A binder at this site has to cover greasy side chains while satisfying the charged and polar groups mixed in among them, across a surface built from helix, strand and loop. The target is a transcription elongation factor from Candidatus Verstraetearchaeota, and the binder is a nanobody, numbered sequentially along its chain. All structures and binding outcomes here come from a predictive model, not from measurement.

Target: MGGRKRRKIIKKPPKRLPTVFACPNCGNKSISIDVKKEEGRALVRCGVCGIKAEVQISPIEDAVDAYGKFIDDYYHERKLIVAQAGS

Starting nanobody: QVQLQESGGGLVQAGGSLRLSCAASGSTDFIFAEGWYRQAPGKEREFVAGILGRVNTHYADSVKGRFTISRDNDTVYLQMNSLKPEDTAVYYCAASTPTSGLYGSSKYYWGQGTQVTVSS

Predicted starting complex, target first:
């Protein structure tokens, strides 16, 4: 049984490359998404303006799909608020 | 679930100021939008102000320039300046928690309300 399998070399921890998306609320590239596949959901948060939401995801969906659902939820809710303010 | 608790209501003379607070607790990671509504005796509940996150604010025309909504973490504030007797009402905090995959399926939560009375 060979020692051909090498363990990962532990060096200084790599800087995490954030997967960030544009925020529809403030315009900054500051949306981060925490995908919780075991729970069938994702948590969406803007690091700048603080908007946050939960979206449901299927097992084949990932952060990009969660972002699309968040965008749909955002514009739907904003339309309702704008209608209340303008009416 | 989300629980909302208003505070800061009271009696104030016309021209005065009050600051309402709405503290959110429970499943607050899911709060999408928050706002203030008010209901005067014999009238329907009406929208006062709304905020999305910390930056995108909306106001009813009757309060523009006098009221300011703001948010700090899980607490939303309504600064009410230049108060008029017509502002007398019960003020309610509201929160929206949209559930994805079903448009129009947002859950809405309401506080118990805080009385604001503006006397001449």
């Amino acid at each position: 049984m060979g020692g051909r399998k090498r363990r990962k070399i532990i060096k200084k921890p790599p800087k995490r490359l954030p997967t960030v998306f544009a925020c529809p609320n403030c315009g900054n590239k500051s949306i981060s998404i925490d995908v919780k596949k075991e729970e069938g959901r994702a948590l969406v948060r803007c690091g700048v303006c603080g908007i946050k939401a939960e979206v449901q995801i299927s097992p084949i969906e990932d952060a990009v799909d969660a972002y699309g659902k968040f965008i749909d939820d955002y514009y739907h809710e904003r339309k309702l608020i704008v209608a209340q303010a303008g009416s | 679930q989300v629980q909302l608790q208003e505070s800061g209501g009271g009696l104030v003379q016309a021209g005065g100021s009050l600051r309402l607070s709405c503290a959110a607790s429970g499943s607050t990671d899911f709060i999408f939008a928050e706002g203030w509504y008010r209901q005067a005796p014999g009238k329907e509940r009406e929208f006062v102000a709304g905020i999305l996150g910390r930056v995108n604010t909306h106001y009813a025309d009757s309060v523009k320039g006098r009221f300011t909504i703001s948010r700090d973490n899980d607490t939303v504030y309504l600064q009410m300046n230049s108060l008029k007797p017509e502002d007398t009402a019960v003020y309610y905090c509201a929160a929206s928690t949209p559930t994805s995959g079903l448009y129009g399926s947002s859950k809405y939560y309401w506080g118990q309300g805080t009385q604001v009375t503006v006397s001449s």

Substitutions are always in the binder, and each variant is built on and compared with the running best, initially the starting design.

## Variant 1: F32->Q

F32, in CDR1, lies against the target's strand residues I51 and A53 and helix residues F70, D73, Y74 and E77. With glutamine there, predicted affinity decreases. The model finds no reliable pose, perhaps because a polar amide suits this largely nonpolar patch poorly.

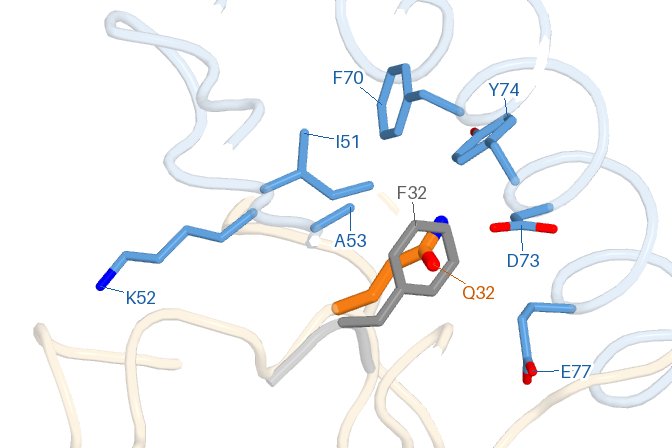
F32->Q near target I51, F70 and Y74, with the old side chain gray, the new one orange and target residues blue. Each close-up shows one of several predicted models, with close polar atoms joined by dashes; the text goes by what most predictions agree on, which may be fewer bonds.

## Variant 2: F30->S/F32->R

This pair replaces F32 and its CDR1 neighbor F30, which rests on target E54. Computed binding goes down sharply. The complex is uncertain; losing both rings probably costs packing, though their shares cannot be separated.

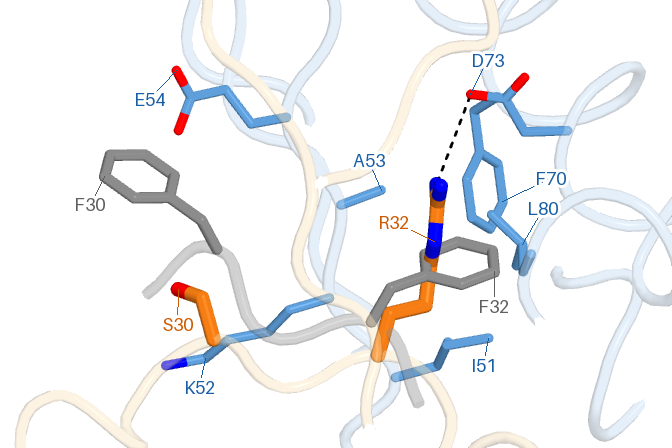
F30->S/F32->R near target I51, E54 and F70.

## Variant 3: S100->Y

In CDR3, S100 touches target V55 and hydrogen-bonds to the backbone of target Q56. Tyrosine is predicted to be deleterious. No dependable pose emerges, but a large ring may not fit where a small hydroxyl approaches the strand.

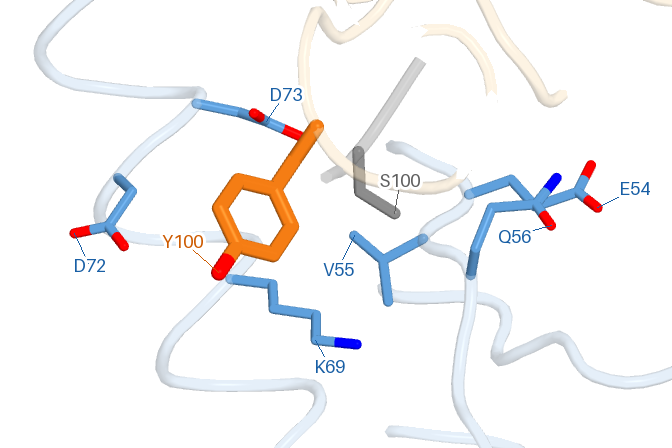
S100->Y near target V55 and Q56.

## Variant 4: R54->I/H58->N

In CDR2, R54 hydrogen-bonds to the backbone of target V48, and both pairs backbones with and lies against target C49. H58 contacts target I81. Predicted affinity is lower for the pair. The binder's placement is unclear, and either the branched isoleucine or the smaller, polar asparagine could be responsible.

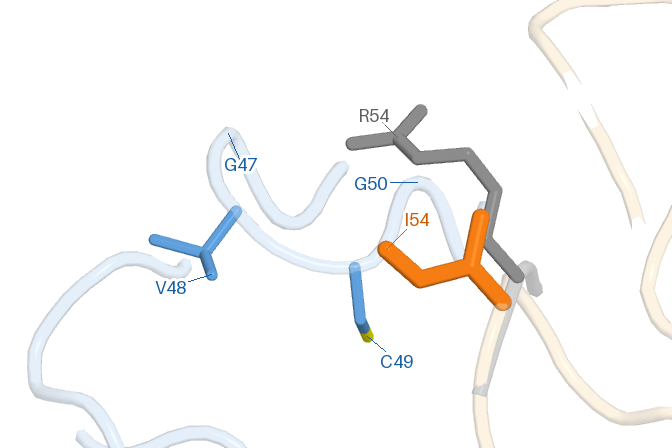
R54->I near target V48 and C49.

## Variant 5: F32->K/L52->Y

Alongside F32, this changes CDR2's L52, which nestles among target I51, Y74, R78 and I81 and makes a backbone hydrogen bond to target N25. Predicted affinity decreases greatly. Without a trustworthy pose, a buried lysine charge and a crowded tyrosine are both plausible causes.

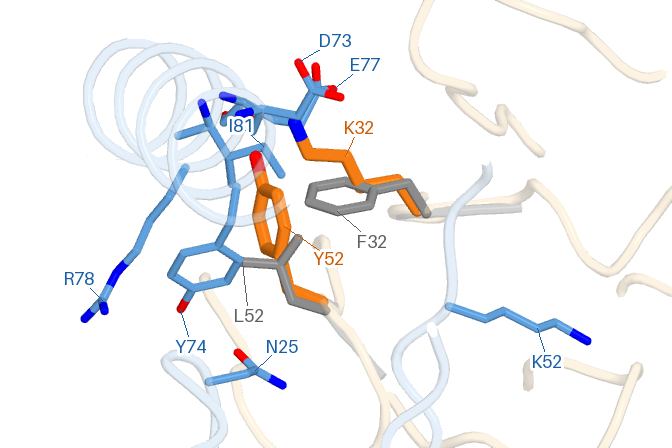
F32->K/L52->Y laid onto the earlier design's pose, near target N25, Y74 and I81.

## Variant 6: F32->L

Leucine replaces the ring that spans the target's strand and helix around I51 and Y74. Computed binding goes up substantially, and this becomes the running best. L32 keeps target I51, Y74 and E77 but gives up A53, F70 and D73. Since it touches less, the gain probably reflects fit: a smaller hydrophobe may let the surfaces settle together.

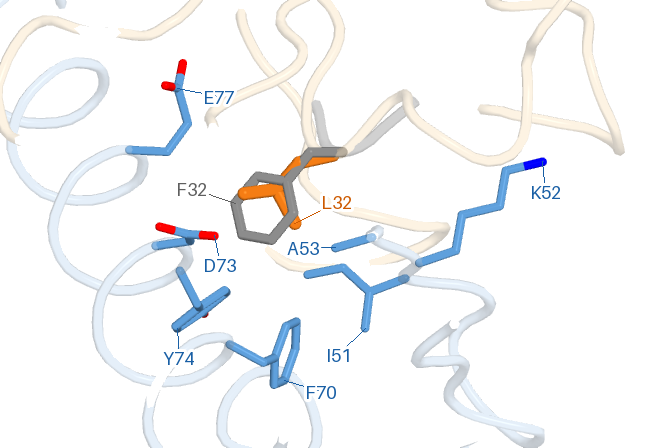
F32->L near target I51, Y74 and E77.

## Variant 7: G53->N

G53, in CDR2, only grazes target N25, C49, G50 and I51. Asparagine is predicted to be strongly deleterious. No convincing complex forms. There may be no room for a side chain, or the loop may need glycine's backbone freedom.

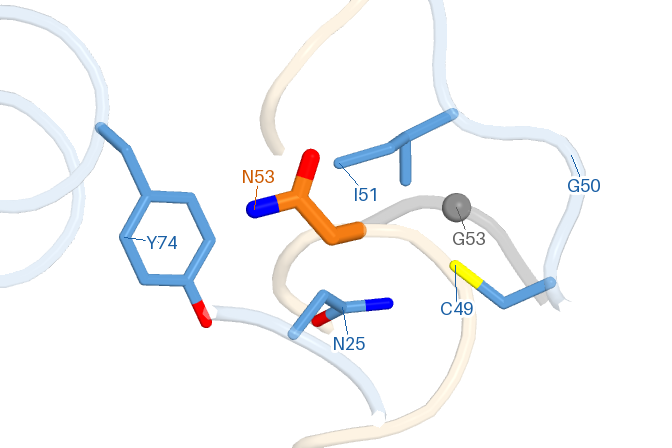
G53->N near target N25, C49, G50 and I51.

## Variant 8: L32->T

Threonine replaces the leucine that meets target I51, Y74 and E77. Predicted affinity is much lower. T32 retains I51 and hydrogen-bonds to the backbone of target K52, but loses its helix contacts. The new bond apparently cannot repay that packing.

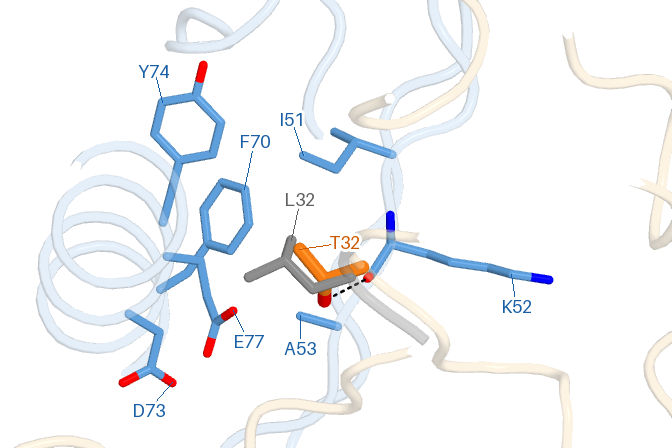
L32->T near target I51, K52, Y74 and E77.

## Variant 9: H58->F

H58 leans on I81 in the target's helix. With phenylalanine, predicted affinity increases, and the running best now carries L32 and F58. The new ring covers target R78, I81 and V82. Broader nonpolar contact likely outweighs the hydrogen bond lost between binder N56 and target Y74.

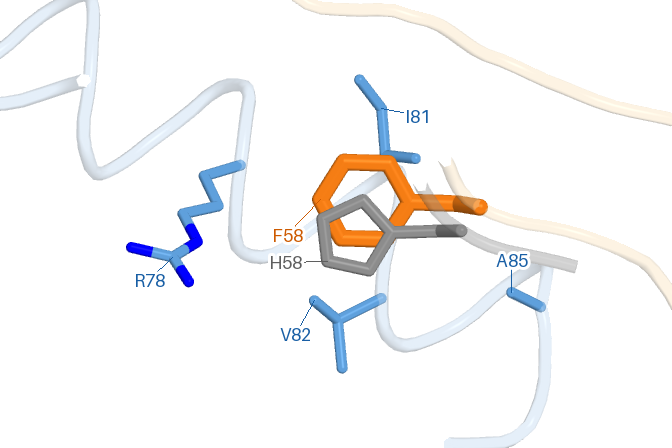
H58->F near target R78, I81 and V82.

## Variant 10: L32->R

Arginine takes the place of L32, between target I51, Y74 and E77. Computed binding goes down steeply. The pose is unresolved. Although target D73 and E77 offer negative charge nearby, the patch seems to reject a long, charged side chain.

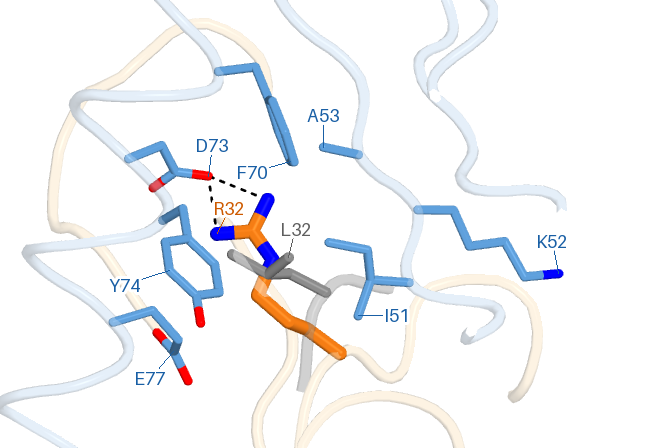
L32->R near target I51, D73, Y74 and E77.

## Variant 11: L32->V/N56->D

L32 bridges the target's strand and helix, while N56, in CDR2, hydrogen-bonds to the side chain and backbone of target N25. The pair is predicted to be highly deleterious. V32 merely brushes target I51 and K52, and D56 trades N25 for a salt bridge with target R78. Binder L52 also loses target N25 and I51, although G53 picks up N25. Valine is probably too short, but aspartate may share the blame.

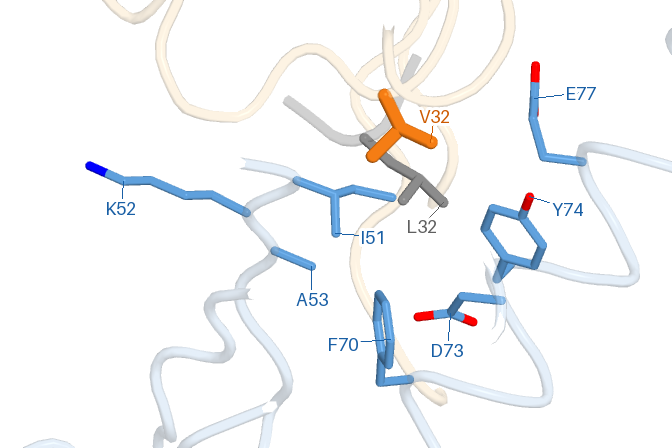
L32->V near target I51, K52 and Y74.

## Variant 12: L32->R/Y59->W

Here the leucine on target I51 and Y74 changes together with CDR2's Y59, which hardly reaches target A85. Predicted affinity is far lower. No credible pose results. Arginine alone produced a large drop, so this says little about tryptophan.

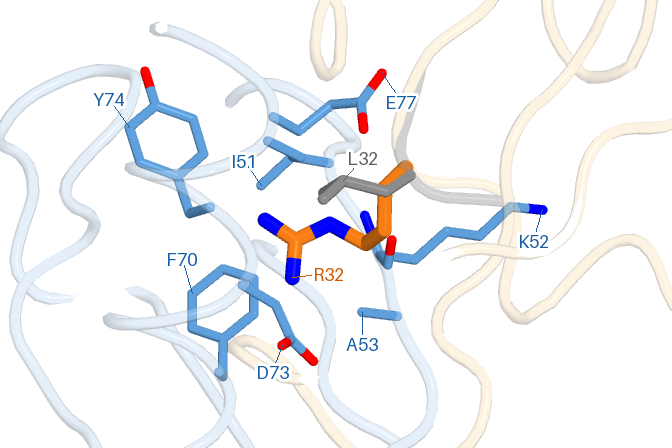
L32->R laid onto the earlier design's pose, near target I51, Y74 and E77.

## Variant 13: L52->I/S96->Y

L52 sits among target I51, Y74, R78 and I81, and CDR3's S96 hydrogen-bonds to target E77. Computed binding goes down. I52 preserves leucine's contacts and adds packing on target N25. Y96 rests on E77 without bonding to it, and binder S106 loses its E77 bond too. Leaving that carboxylate short of partners may be the cost, though isoleucine is not tested alone.

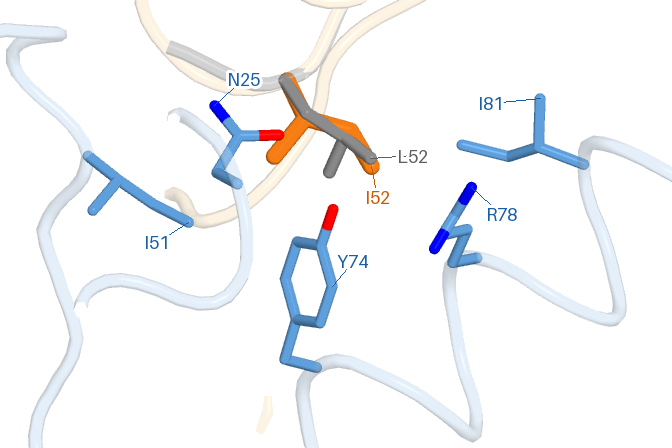
L52->I near target N25, I51, Y74 and I81.

## Variant 14: R54->F/Y59->F

R54 holds the target's loop at V48 and C49, while Y59 skims target A85. The pair is predicted to be neutral and is not kept. F54 loses the V48 bond, keeps the backbone pairing with C49 and lies on C49 and target G50, whose backbone gains a bond from binder R71. F59 stays peripheral. Arginine thus appears replaceable when the backbone pairing survives.

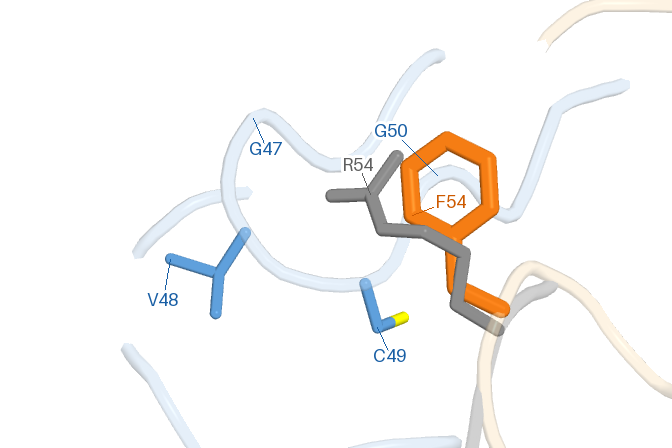
R54->F near target V48, C49 and G50.

## Variant 15: F30->I/T99->L

F30 rests on target E54, and CDR3's T99 scarcely meets target D73. Together the substitutions are predicted to be beneficial, and both join the running best. I30 still contacts E54, while L99 has no consistent partner. Binder R71 gains a hydrogen bond to the backbone of target G50, and binder Y108 loses one to target E77. These contacts do not explain the gain or show which substitution earns it.

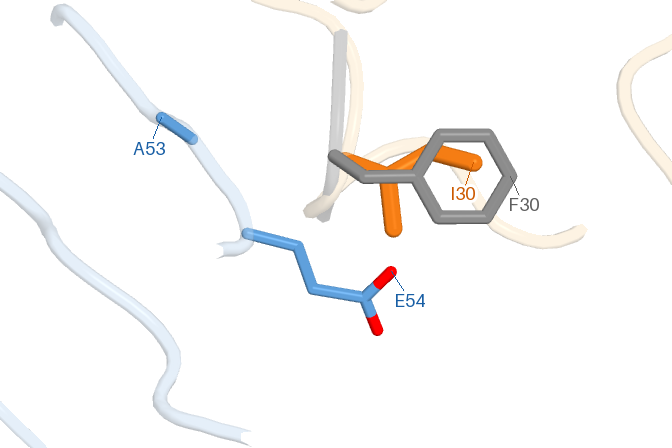
F30->I near target A53 and E54.

## Variant 16: V55->I

Binder V55, in CDR2, touches target C49. With isoleucine, predicted affinity is essentially unchanged, so valine stays. I55 also reaches target N25 and C26, but this added contact seems to be worth little.

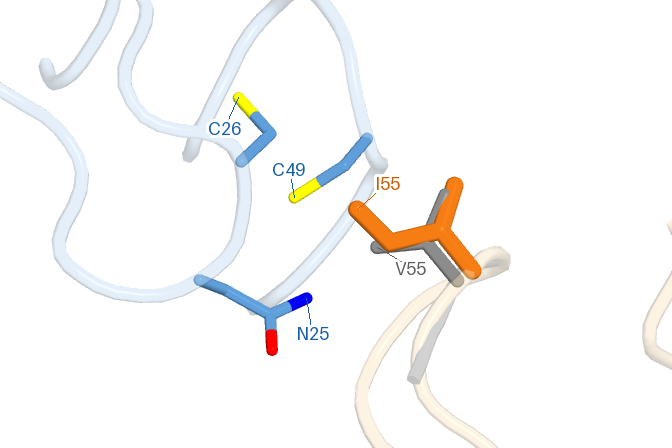
V55->I near target N25, C26 and C49.

## Variant 17: Y59->M

Y59 lies at the rim, just within reach of target A85. Computed binding holds steady with methionine, and tyrosine is retained. M59 is equally marginal, which probably explains the tolerance.

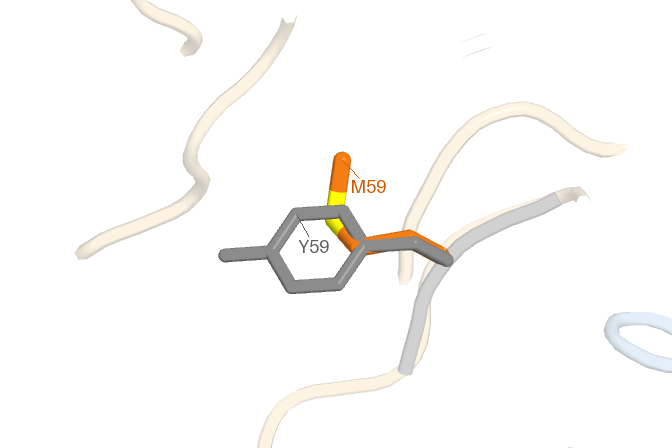
Y59->M, with no target residue close enough to be drawn.

## Variant 18: L52->V

Valine shortens the side chain lodged among target I51, Y74, R78 and I81. Predicted affinity decreases markedly. V52 keeps I51, Y74 and the bond to target N25 but misses R78 and I81, and binder A33 slips off target E77. As at position 32, reaching the helix appears to matter.

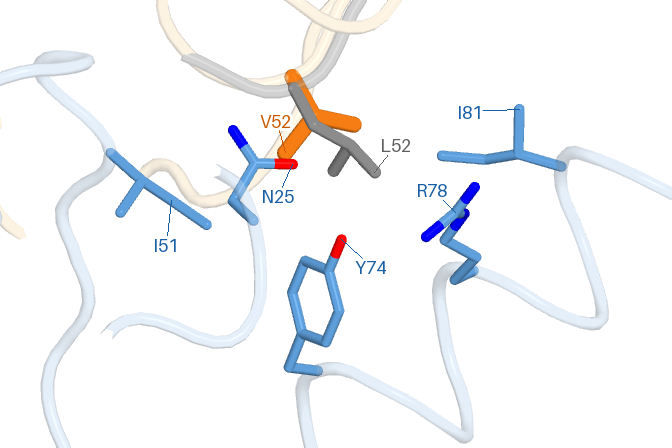
L52->V near target I51, Y74, R78 and I81.

## Variant 19: L32->E/Y108->H

L32 contacts target I51, Y74 and E77, while CDR3's Y108 lightly touches target E77, L80 and Q84. Computed binding goes down by a wide margin. No pose is well defined. Glutamate would put negative charge on a nonpolar patch beside target D73 and E77, a likely penalty, though histidine's part is unknown.

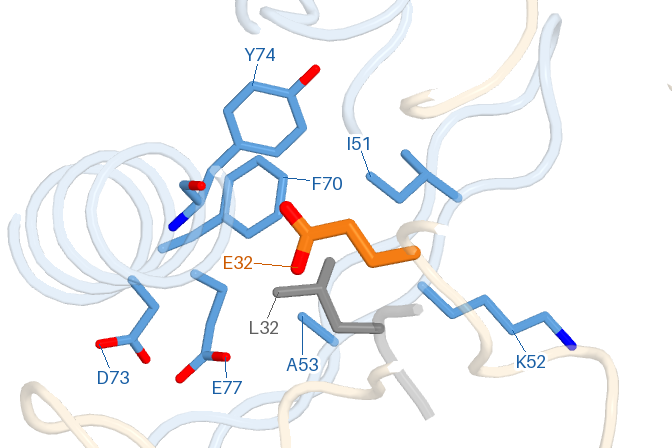
L32->E near target I51, D73, Y74 and E77.

## What the target wants

The overall best is variant 15, carrying F30->I/F32->L/H58->F/T99->L. Its modelled interface is confident, and its predicted affinity is much higher than the starting design's.

Final nanobody: QVQLQESGGGLVQAGGSLRLSCAASGSTDIILAEGWYRQAPGKEREFVAGILGRVNTFYADSVKGRFTISRDNDTVYLQMNSLKPEDTAVYYCAASTPLSGLYGSSKYYWGQGTQVTVSS

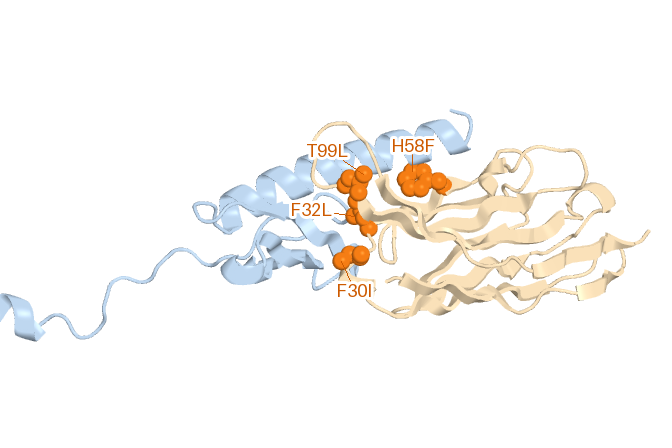
The final complex, with the target pale blue, the binder pale orange and side chains that differ from the start as orange spheres.

The predictions favor hydrophobic side chains of well-matched size. Leucine at binder positions 32 and 52 spans from target I51 to the helix around Y74, and phenylalanine at 58 covers target R78, I81 and V82. Binder Y37 and F47 extend the interface to target Q84 and A85.

Around this core, the predictions favor keeping binder G53, the backbone pairing of position 54 with target C49, N56 against target N25, and small hydrogen-bonding residues at 96 and 106 for target E77. Binder D29 and D74 form salt bridges with target K52, though neither is varied. Binder positions 55 and 59 look more forgiving, and I30 and L99 are supported only as a pair.

The predictions disfavor charged, polar or short side chains at binder position 32, shortening at 52, and added bulk at 53 or 100. An extra contact does not by itself raise predicted affinity, especially when it comes at the expense of packing across the strand and helix.